A tryptophan in a loop of the target, a MIP18 family-like domain-containing protein from Cyanophyceae, marked this binding site, which also took in a helix rich in leucines and charged residues. The binder was a 70-residue minibinder. All structures and changes in binding were computed, and none was measured.

Target sequence: MNNSLKTKEDVIALVQTKMNEVYDPCGLARGLSIGMVDMGLICSIDVEPVDNTWKVFLRIRFTSAGCEYFPYFEREIRERLEVYQQIESISLEWDKNMDWTPENLSEVAKSKLEEHNEKLLSAALQRQQLR

Starting binder: NDLEELIYDFAQYSYWGPYGYYMALKIVAEERGDKKAAKEYEEKAKKVHPSGYFPEKTKKKIIEIVRRQN

Modelled complex:
């Protein structure tokens, strides 16, 4: 809610919601739409009040070292957050510690990955039976 | 042979494509009692992604398919 960005918690919730509208591009290439929050790509969200606005500090990670889409994520995140007048600035950092694990996946992400695999396996079985 | 082709077809569009391929082949090898092959596939999967995710329901479905082909 844009008129209720009065607390750090309000800003963090907005940022999380908007970042989860940014889909992982490796998944999109495979027909799978999972937002970056659900994929566990957020290391931290920190906010600092400045007069009547907020500075936002974001630290993100990737699932593997071989998939580097930082410019894509920066563009998509900024497009979704810079429209809010209450957000004065966004600082975005890439965390290179390579610490992502499956435990970082949300239940929504696990469900989508599972459902995707079920659809793929069913389709492969069907194609094999029609041969 | 037909099972390997099925796994390859399945894995084309899985999220971590080659990781999912090798993990599925590992499961097949385990169900066939081929511990050497299972270990080799596990090592190949780890080279693609050391901490990849392979859903438990997908594993159960593959086991079911392997058992039907015995």
């Amino acid at each position: 809610m844009n008129n209720s960005l009065k607390t750090k918690e309000d800003v963090i919730a907005l940022v999380q919601t908007k970042m989860n509208e940014v889909y992982d591009p490796c998944g999109l290439a495979r027909g799978l739409s999972i937002g970056m929050v659900d994929m566990g790509l957020i290391c931290s969200i920190d906010v600092e009040p400045v007069d009547n606005t907020w500075k936002v500090f974001l630290r993100i990670r990737f699932t593997s070292a071989g998939c580097e889409y930082f410019p894509y994520f920066e563009r998509e995140i900024r497009e979704r957050l810079e429209v809010y007048q209450q957000i004065e600035s966004i600082s975005l950092e890439w965390d290179k510690n390579m610490d992502w694990t499956p435990e970082n996946l949300s239940e929504v992400a696990k469900s989508k990955l599972e459902e995707h695999n079920e659809k793929l396996l069913s389709a492969a079985l069907q194609r094999q039976q029609l041969r | 042979n037909d099972l390997e082709e099925l796994i390859y077809d399945f894995a084309q569009y899985s999220y971590w494509g080659p990781y999912g391929y090798y993990m599925a082949l590992k499961i097949v090898a385990e169900e066939r009692g081929d511990k050497k092959a299972a270990k080799e596939y596990e090592e190949k999967a780890k080279k693609v992604h050391p901490s990849g995710y392979f859903p438990e329901k997908t594993k159960k479905k593959i086991i079911e398919i392997v058992r039907r082909q015995n």

In the starting model, binder Trp16 and His49 lay against that tryptophan, target Trp100. Binder Tyr15 nestled among target Cys26, Gly27, Leu32, Met39 and Leu113 and hydrogen-bonded to target Asp24. The binder's first and fourth helices met the target helix around Asn117 and Leu121. Each mutant was built on the current lead, initially this design.

Once Tyr53→Trp and Pro55→Tyr were introduced into a binder loop, the predicted interaction weakened sharply. Trp53 kept target Pro102 and Lys110 but let go of Leu105 and Leu113, while Tyr55 reached beyond target Glu114 to Leu113 and Asn117. Binder His49 lost its hydrogen bond to the target Thr63 backbone, and binder Ile65 left target Leu125. The two larger rings may have unseated the loop, and neither was kept.

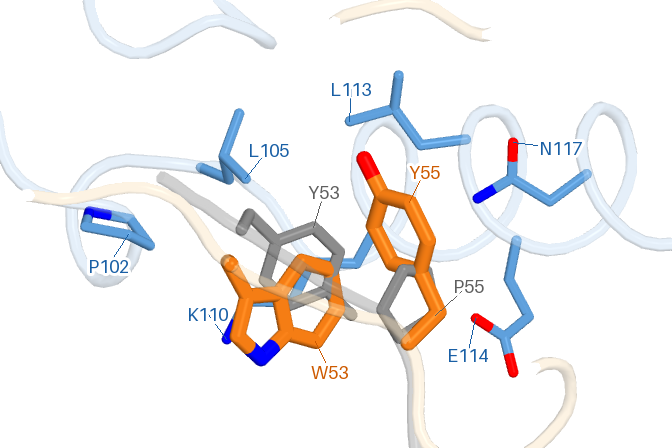
Tyr53→Trp and Pro55→Tyr, with old side chains gray, new ones orange, and target residues including Pro102, Leu113 and Glu114 blue. Throughout, dashed lines are the polar contacts of just the one model drawn; only those that persist from model to model count as bonds in the text.

The mutant with Trp16→Phe in a loop and Gln69→Asn in the fourth helix was predicted to associate more readily than the current lead. Phe16 touched target Thr63 and Trp100 as the tryptophan had, suggesting that a smaller ring sufficed. Position 69 had no stable partner before or after, and binder Ile65 lost contact with target Leu121. These contacts did not explain the gain, but both mutations were carried forward.

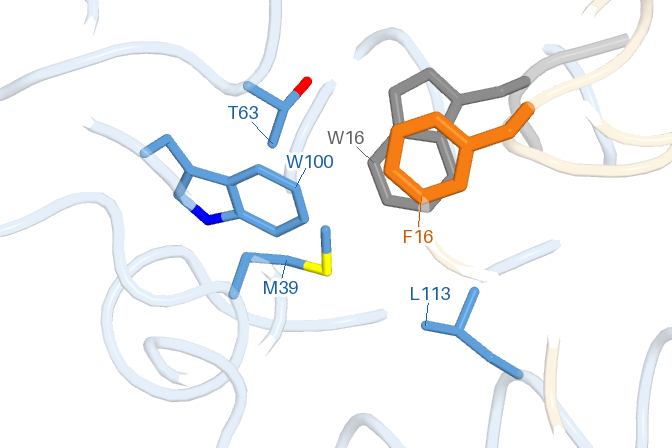
Trp16→Phe beside target Met39, Thr63, Trp100 and Leu113.

Within the binder, Ala24→Gly and Lys61→Arg increased the computed affinity. Position 24, in the second helix, made no lasting target contact. In the fourth helix, Arg61 retained the lysine's contact with target Leu121 and added a salt bridge to Glu118. Binder Asp9 gained a hydrogen bond to target Gln128, and binder Tyr15 and Asn69 reached target Thr63 and Leu130, respectively. The charge pair may have helped, though it was not isolated. This mutant became the current lead.

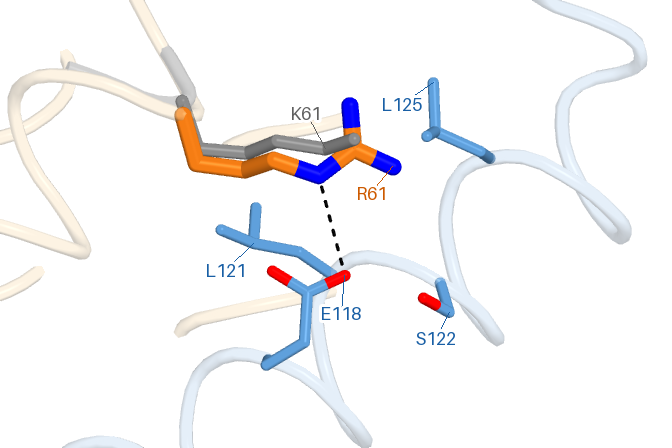
Lys61→Arg with target Glu118, Leu121, Ser122 and Leu125.

The predicted affinity of the Phe10→Tyr and Ser14→Trp mutant came out behind the current lead. Tyr10, in the first helix, preserved packing against target Asn117, Leu120 and Leu121 and added a hydrogen bond to Asn117. Trp14 kept the loop's backbone bond to target Arg30 and reached Leu113 and Asn117. However, binder Tyr13 lost its backbone bond to target His116, and binder Lys57 left target Glu114. The added bulk perhaps displaced these neighbours, and the pair was dropped.

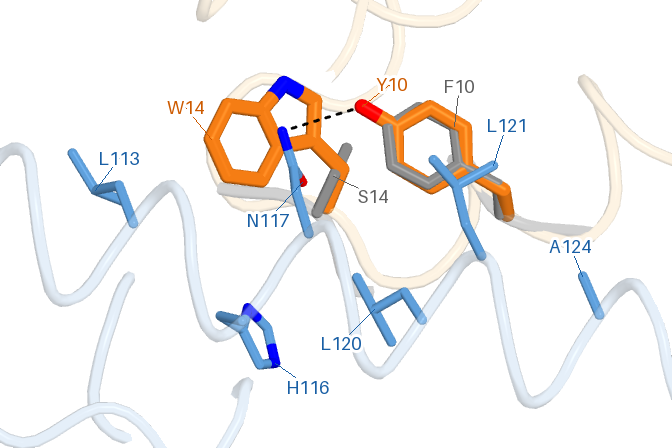
Phe10→Tyr and Ser14→Trp near target Leu113, Asn117, Leu120 and Leu121.

With Ser14→Gln and Lys57→Arg in place, the modelled interaction weakened greatly. Ser14 had bonded through its backbone to target Arg30, and Lys57, in the fourth helix, had rested against target Glu114. The mutant could not be placed reliably, leaving its contacts unknown. A need for a small residue at 14 would fit both glutamine and tryptophan, although each came with a second mutation.

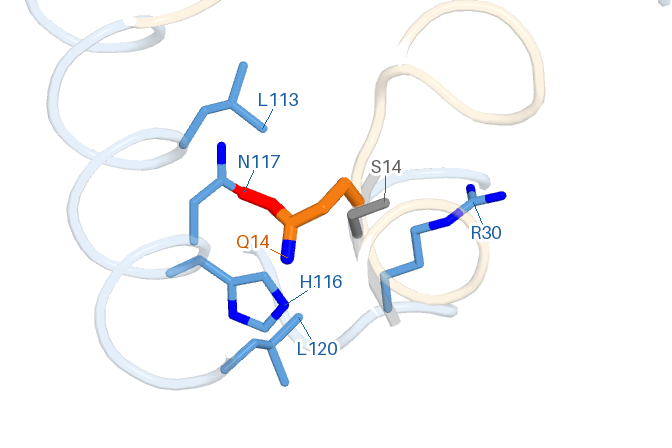
Ser14→Gln with target Arg30, His116 and Asn117.

The Thr58→Tyr and Asn69→Trp mutant was expected to associate far less readily than the current lead. In the lead's fourth helix, Thr58 hydrogen-bonded to target Asn117, while Asn69 touched target Leu130 and bonded to the Arg131 backbone. No trustworthy arrangement emerged for the mutant. Large aromatics may have been unable to reproduce those short polar links.

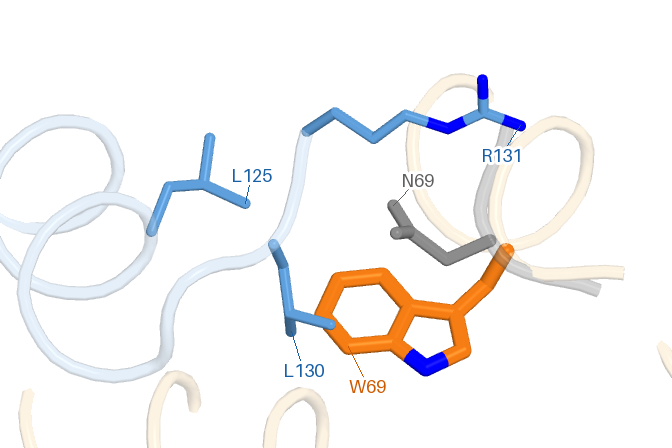
Asn69→Trp, laid onto the earlier design's pose, near target Leu125, Leu130 and Arg131.

Together, the loop mutations Ser14→Trp and Pro55→Asp steeply decreased the predicted affinity. The original residues had met target Arg30 and Glu114, respectively, but the new complex was too uncertain to read. Aspartate may have loosened the loop and brought a like charge near target Glu114, while tryptophan again enlarged position 14.

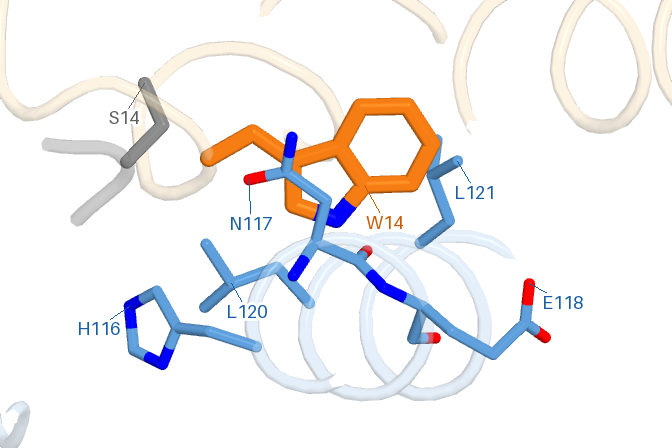
Ser14→Trp, superimposed on the earlier design's pose, with target His116, Asn117 and Leu120.

Set against the current lead, the Tyr13→Phe and Pro55→Leu mutant fell behind in computed affinity. Phe13, in the first helix, kept the backbone bond to target His116 and the contact with Leu120. Leu55 touched target Leu113 as well as Glu114. Yet binder Phe16, Ser51 and Tyr53 parted from target Thr63, Thr101 and Leu105, respectively. Proline's rigidity may have organised the loop in a way that tyrosine, aspartate and leucine could not.

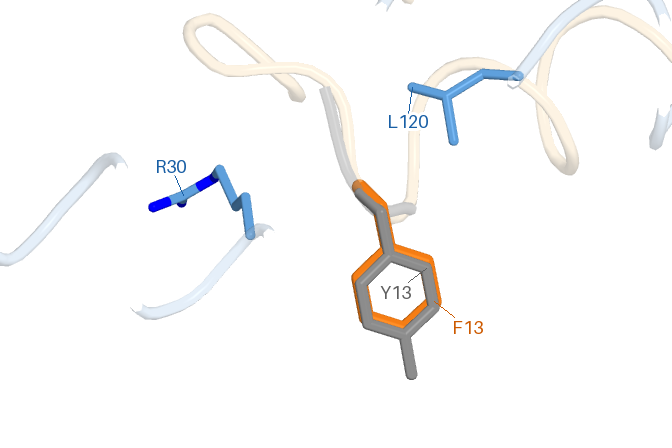
Tyr13→Phe beside target Arg30 and Leu120.

Once Phe10→Lys and Phe16→Asn were introduced, the predicted interaction became much weaker. Phe10 had covered target Asn117, Leu120 and Leu121, and Phe16 had lain against target Thr63 and Trp100. The replacements could not be located with confidence. Charged or polar groups probably suited these largely hydrophobic patches poorly, though the share of each was unknown.

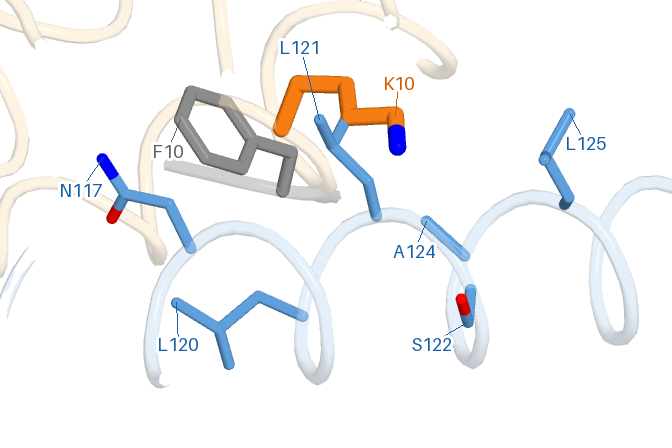
Phe10→Lys, laid onto the earlier design's pose, near target Asn117, Leu120 and Leu121.

The mutant carrying Thr58→Ala and Arg61→Ala was modelled as associating much less readily than the current lead. It yielded no dependable binding geometry. Alanine could supply neither the threonine's hydrogen bond to target Asn117 nor the arginine's reach to target Glu118 and Leu121, so the fourth helix plausibly lost much of its hold.

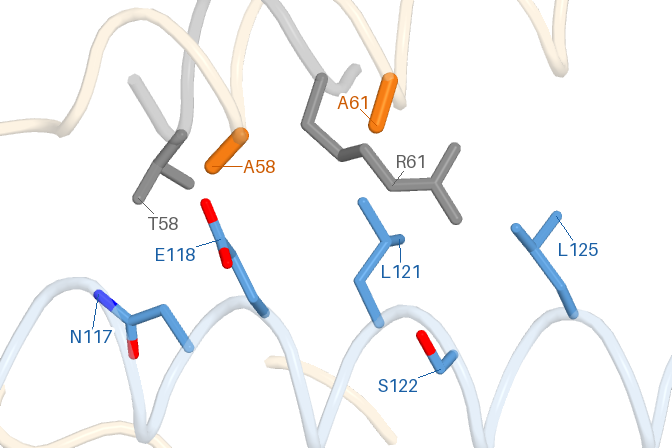
Thr58→Ala and Arg61→Ala with target Asn117, Glu118 and Leu121.

At the binder's two ends, Asn1→Phe and Asn69→Val left the predicted affinity about the same. Phe1 found target Leu125 and Gln128 where asparagine had no regular partner, whereas Val69 gave up target Leu130 and Arg131. Binder Asp2 gained a backbone bond to target Gln128, but binder Asp9 lost its bond there and binder Leu6 left target Leu130. Gains and losses may have cancelled, and the current lead stayed.

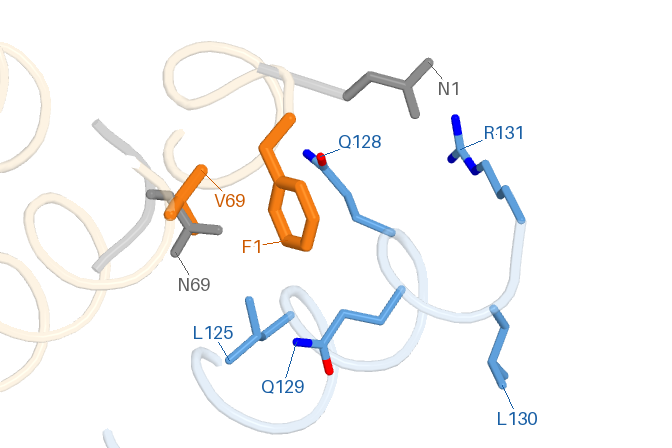
Asn1→Phe and Asn69→Val near target Leu125, Gln128, Leu130 and Arg131.

The computed affinity of the Arg61→Lys and Asn69→Tyr mutant came out roughly even with the current lead. Lys61 still lay against target Glu118 and Leu121, without the salt bridge. Tyr69 exchanged target Leu130 and Arg131 for packing against Leu125 and a hydrogen bond to Gln129. Binder Leu6 and Asp9 again lost target Leu130 and Gln128, respectively. The bridge thus appeared dispensable here, but neither mutation was adopted.

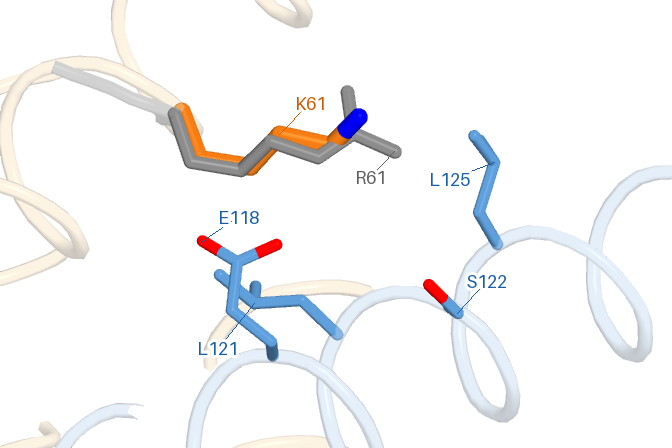
Arg61→Lys beside target Glu118, Leu121, Ser122 and Leu125.

When Arg61→Lys was paired with Asn69→Gln, the predicted interaction persisted essentially unaltered. This time Lys61 did form the salt bridge with target Glu118, while Gln69 only grazed target Leu125 and Gln128. Binder Asp2, Leu6 and Asp9 changed contacts as in the Val69 mutant, and binder Arg68 left target Arg131. Both mutations restored starting residues, which cast doubt on Arg61 and Asn69 as sources of the earlier gains. The current lead was retained.

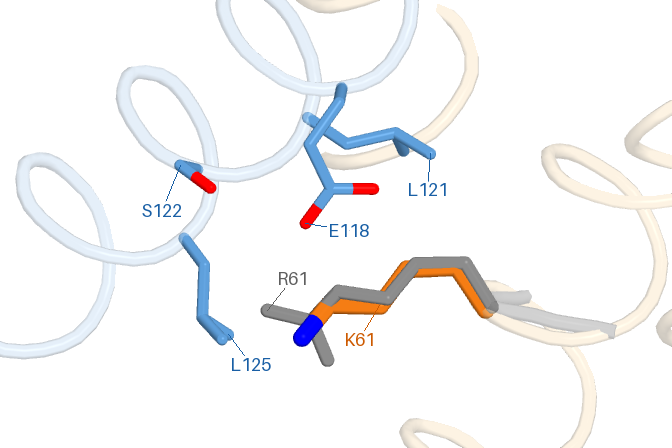
Arg61→Lys with target Glu118, Leu121 and Leu125.

Ser51→Asn and Arg68→Ile did not appreciably alter the binder's modelled affinity. Loop position 51 still touched target Thr101, and position 68 in the fourth helix still touched target Arg131. Neither contact seemed to demand the original side chain, and neither mutation was carried forward.

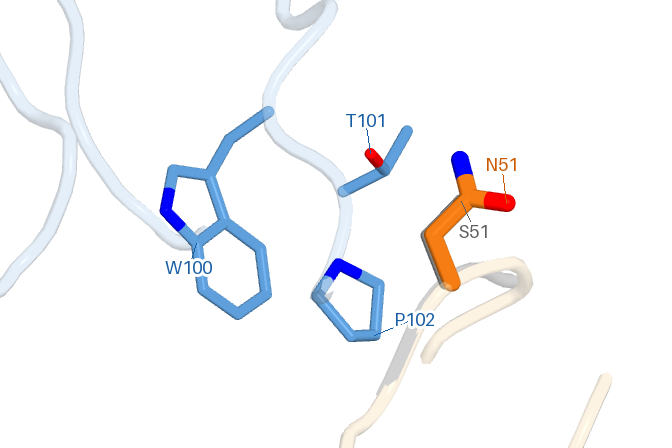
Ser51→Asn beside target Trp100, Thr101 and Pro102.

In predicted affinity, the Asn1→Asp and Glu5→Asp mutant came out about level with the current lead. Position 1 had no settled contact in either form, and position 5 in the first helix merely brushed target Gln128 with either acid. Both were probably too peripheral for these changes to matter, and the lead stood.

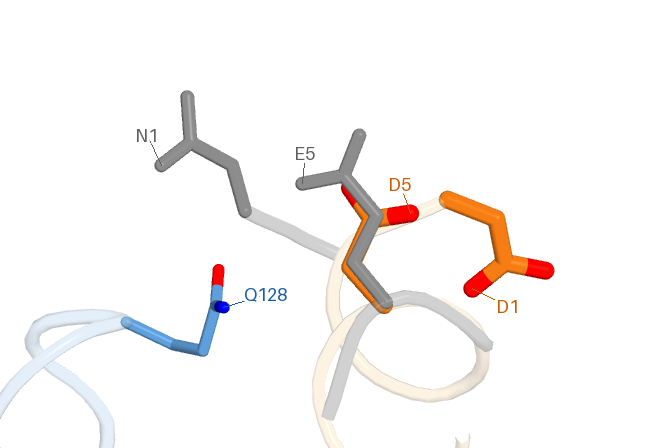
Asn1→Asp and Glu5→Asp with target Gln128.

After Ile62→Met and Arg68→Glu were introduced into the fourth helix, the computed interaction remained much as before. Methionine took over the isoleucine's hydrophobic contact with target Leu121. Glu68 scarcely reached target Arg131, against which the arginine had packed, and binder Asp9 lost its bond to target Gln128. Opposite charges produced no salt bridge here, and the pair was not kept.

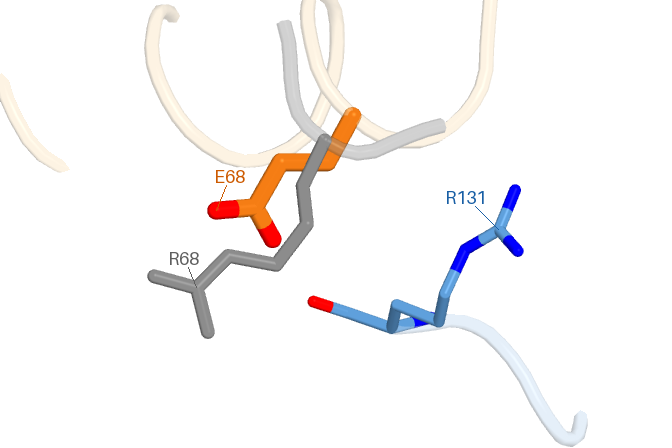
Arg68→Glu with target Arg131.

The Asp9→Arg and Thr58→Pro mutant was predicted to associate far less readily than the current lead. Asp9, in the first helix, had touched target Ala124, formed a salt bridge with Arg127 and hydrogen-bonded to Gln128. Thr58 had bonded to target Asn117. No reliable complex was obtained, but arginine could have repelled target Arg127, and proline lacked the hydroxyl and could have distorted the fourth helix.

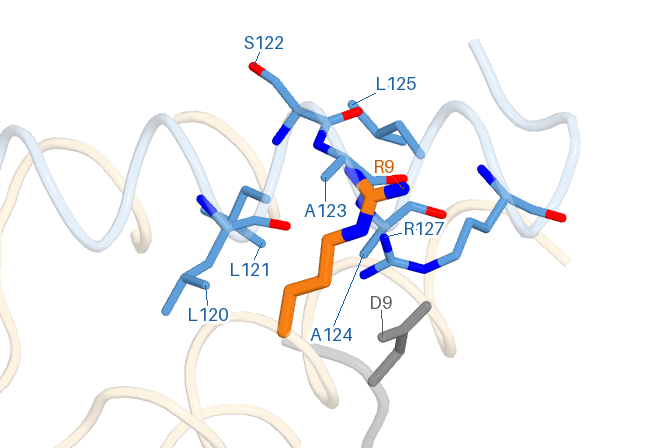
Asp9→Arg, overlaid on the earlier design's pose, near target Ala124 and Arg127.

The best design overall therefore carried Trp16→Phe, Ala24→Gly, Lys61→Arg and Gln69→Asn. Its interface was modelled with confidence, and its predicted binding was far better than that of the start.

Final binder: NDLEELIYDFAQYSYFGPYGYYMGLKIVAEERGDKKAAKEYEEKAKKVHPSGYFPEKTKKRIIEIVRRNN

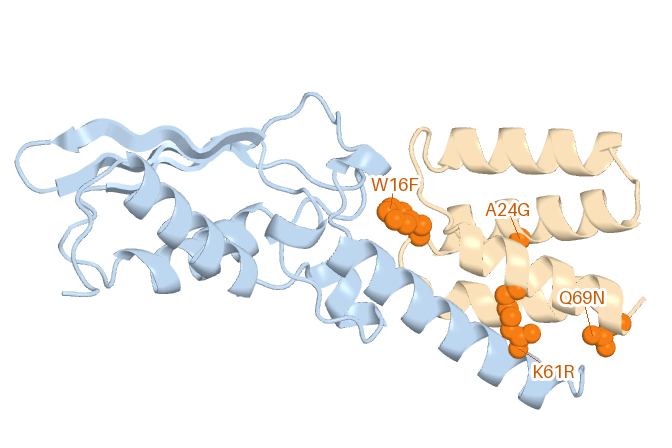
The whole final complex, with the target pale blue, the binder pale orange and side chains that differ from the start as orange spheres.

The predictions favored a binder with hydrophobic rings at two patches: Phe10 against target Leu120 and Leu121, and Phe16 against target Thr63 and Trp100. Binder Tyr15, by target Asp24 and Met39, also looked central but was never varied, and binder Tyr53 spanned target Pro102, Leu105, Lys110 and Leu113. Around these, the favored design offered an acid at 9 for target Arg127, a small hydrogen-bonding threonine at 58 for target Asn117, and a long basic residue at 61 for target Glu118 and Leu121, where lysine appeared to serve about as well as arginine. Binder positions 1, 5, 51, 62 and 68 tolerated the substitutions tried, and 69 accepted valine, tyrosine or glutamine.

Because mutations always came in pairs, these preferences remained inferences. The predictions went against every mutant that enlarged binder Ser14, replaced Pro55 or Thr58, made Phe10 or Phe16 more polar, or reversed the charge of Asp9. They favored keeping the small serine, the rigid proline and the existing aromatic contacts over adding bulk to the binder's loops.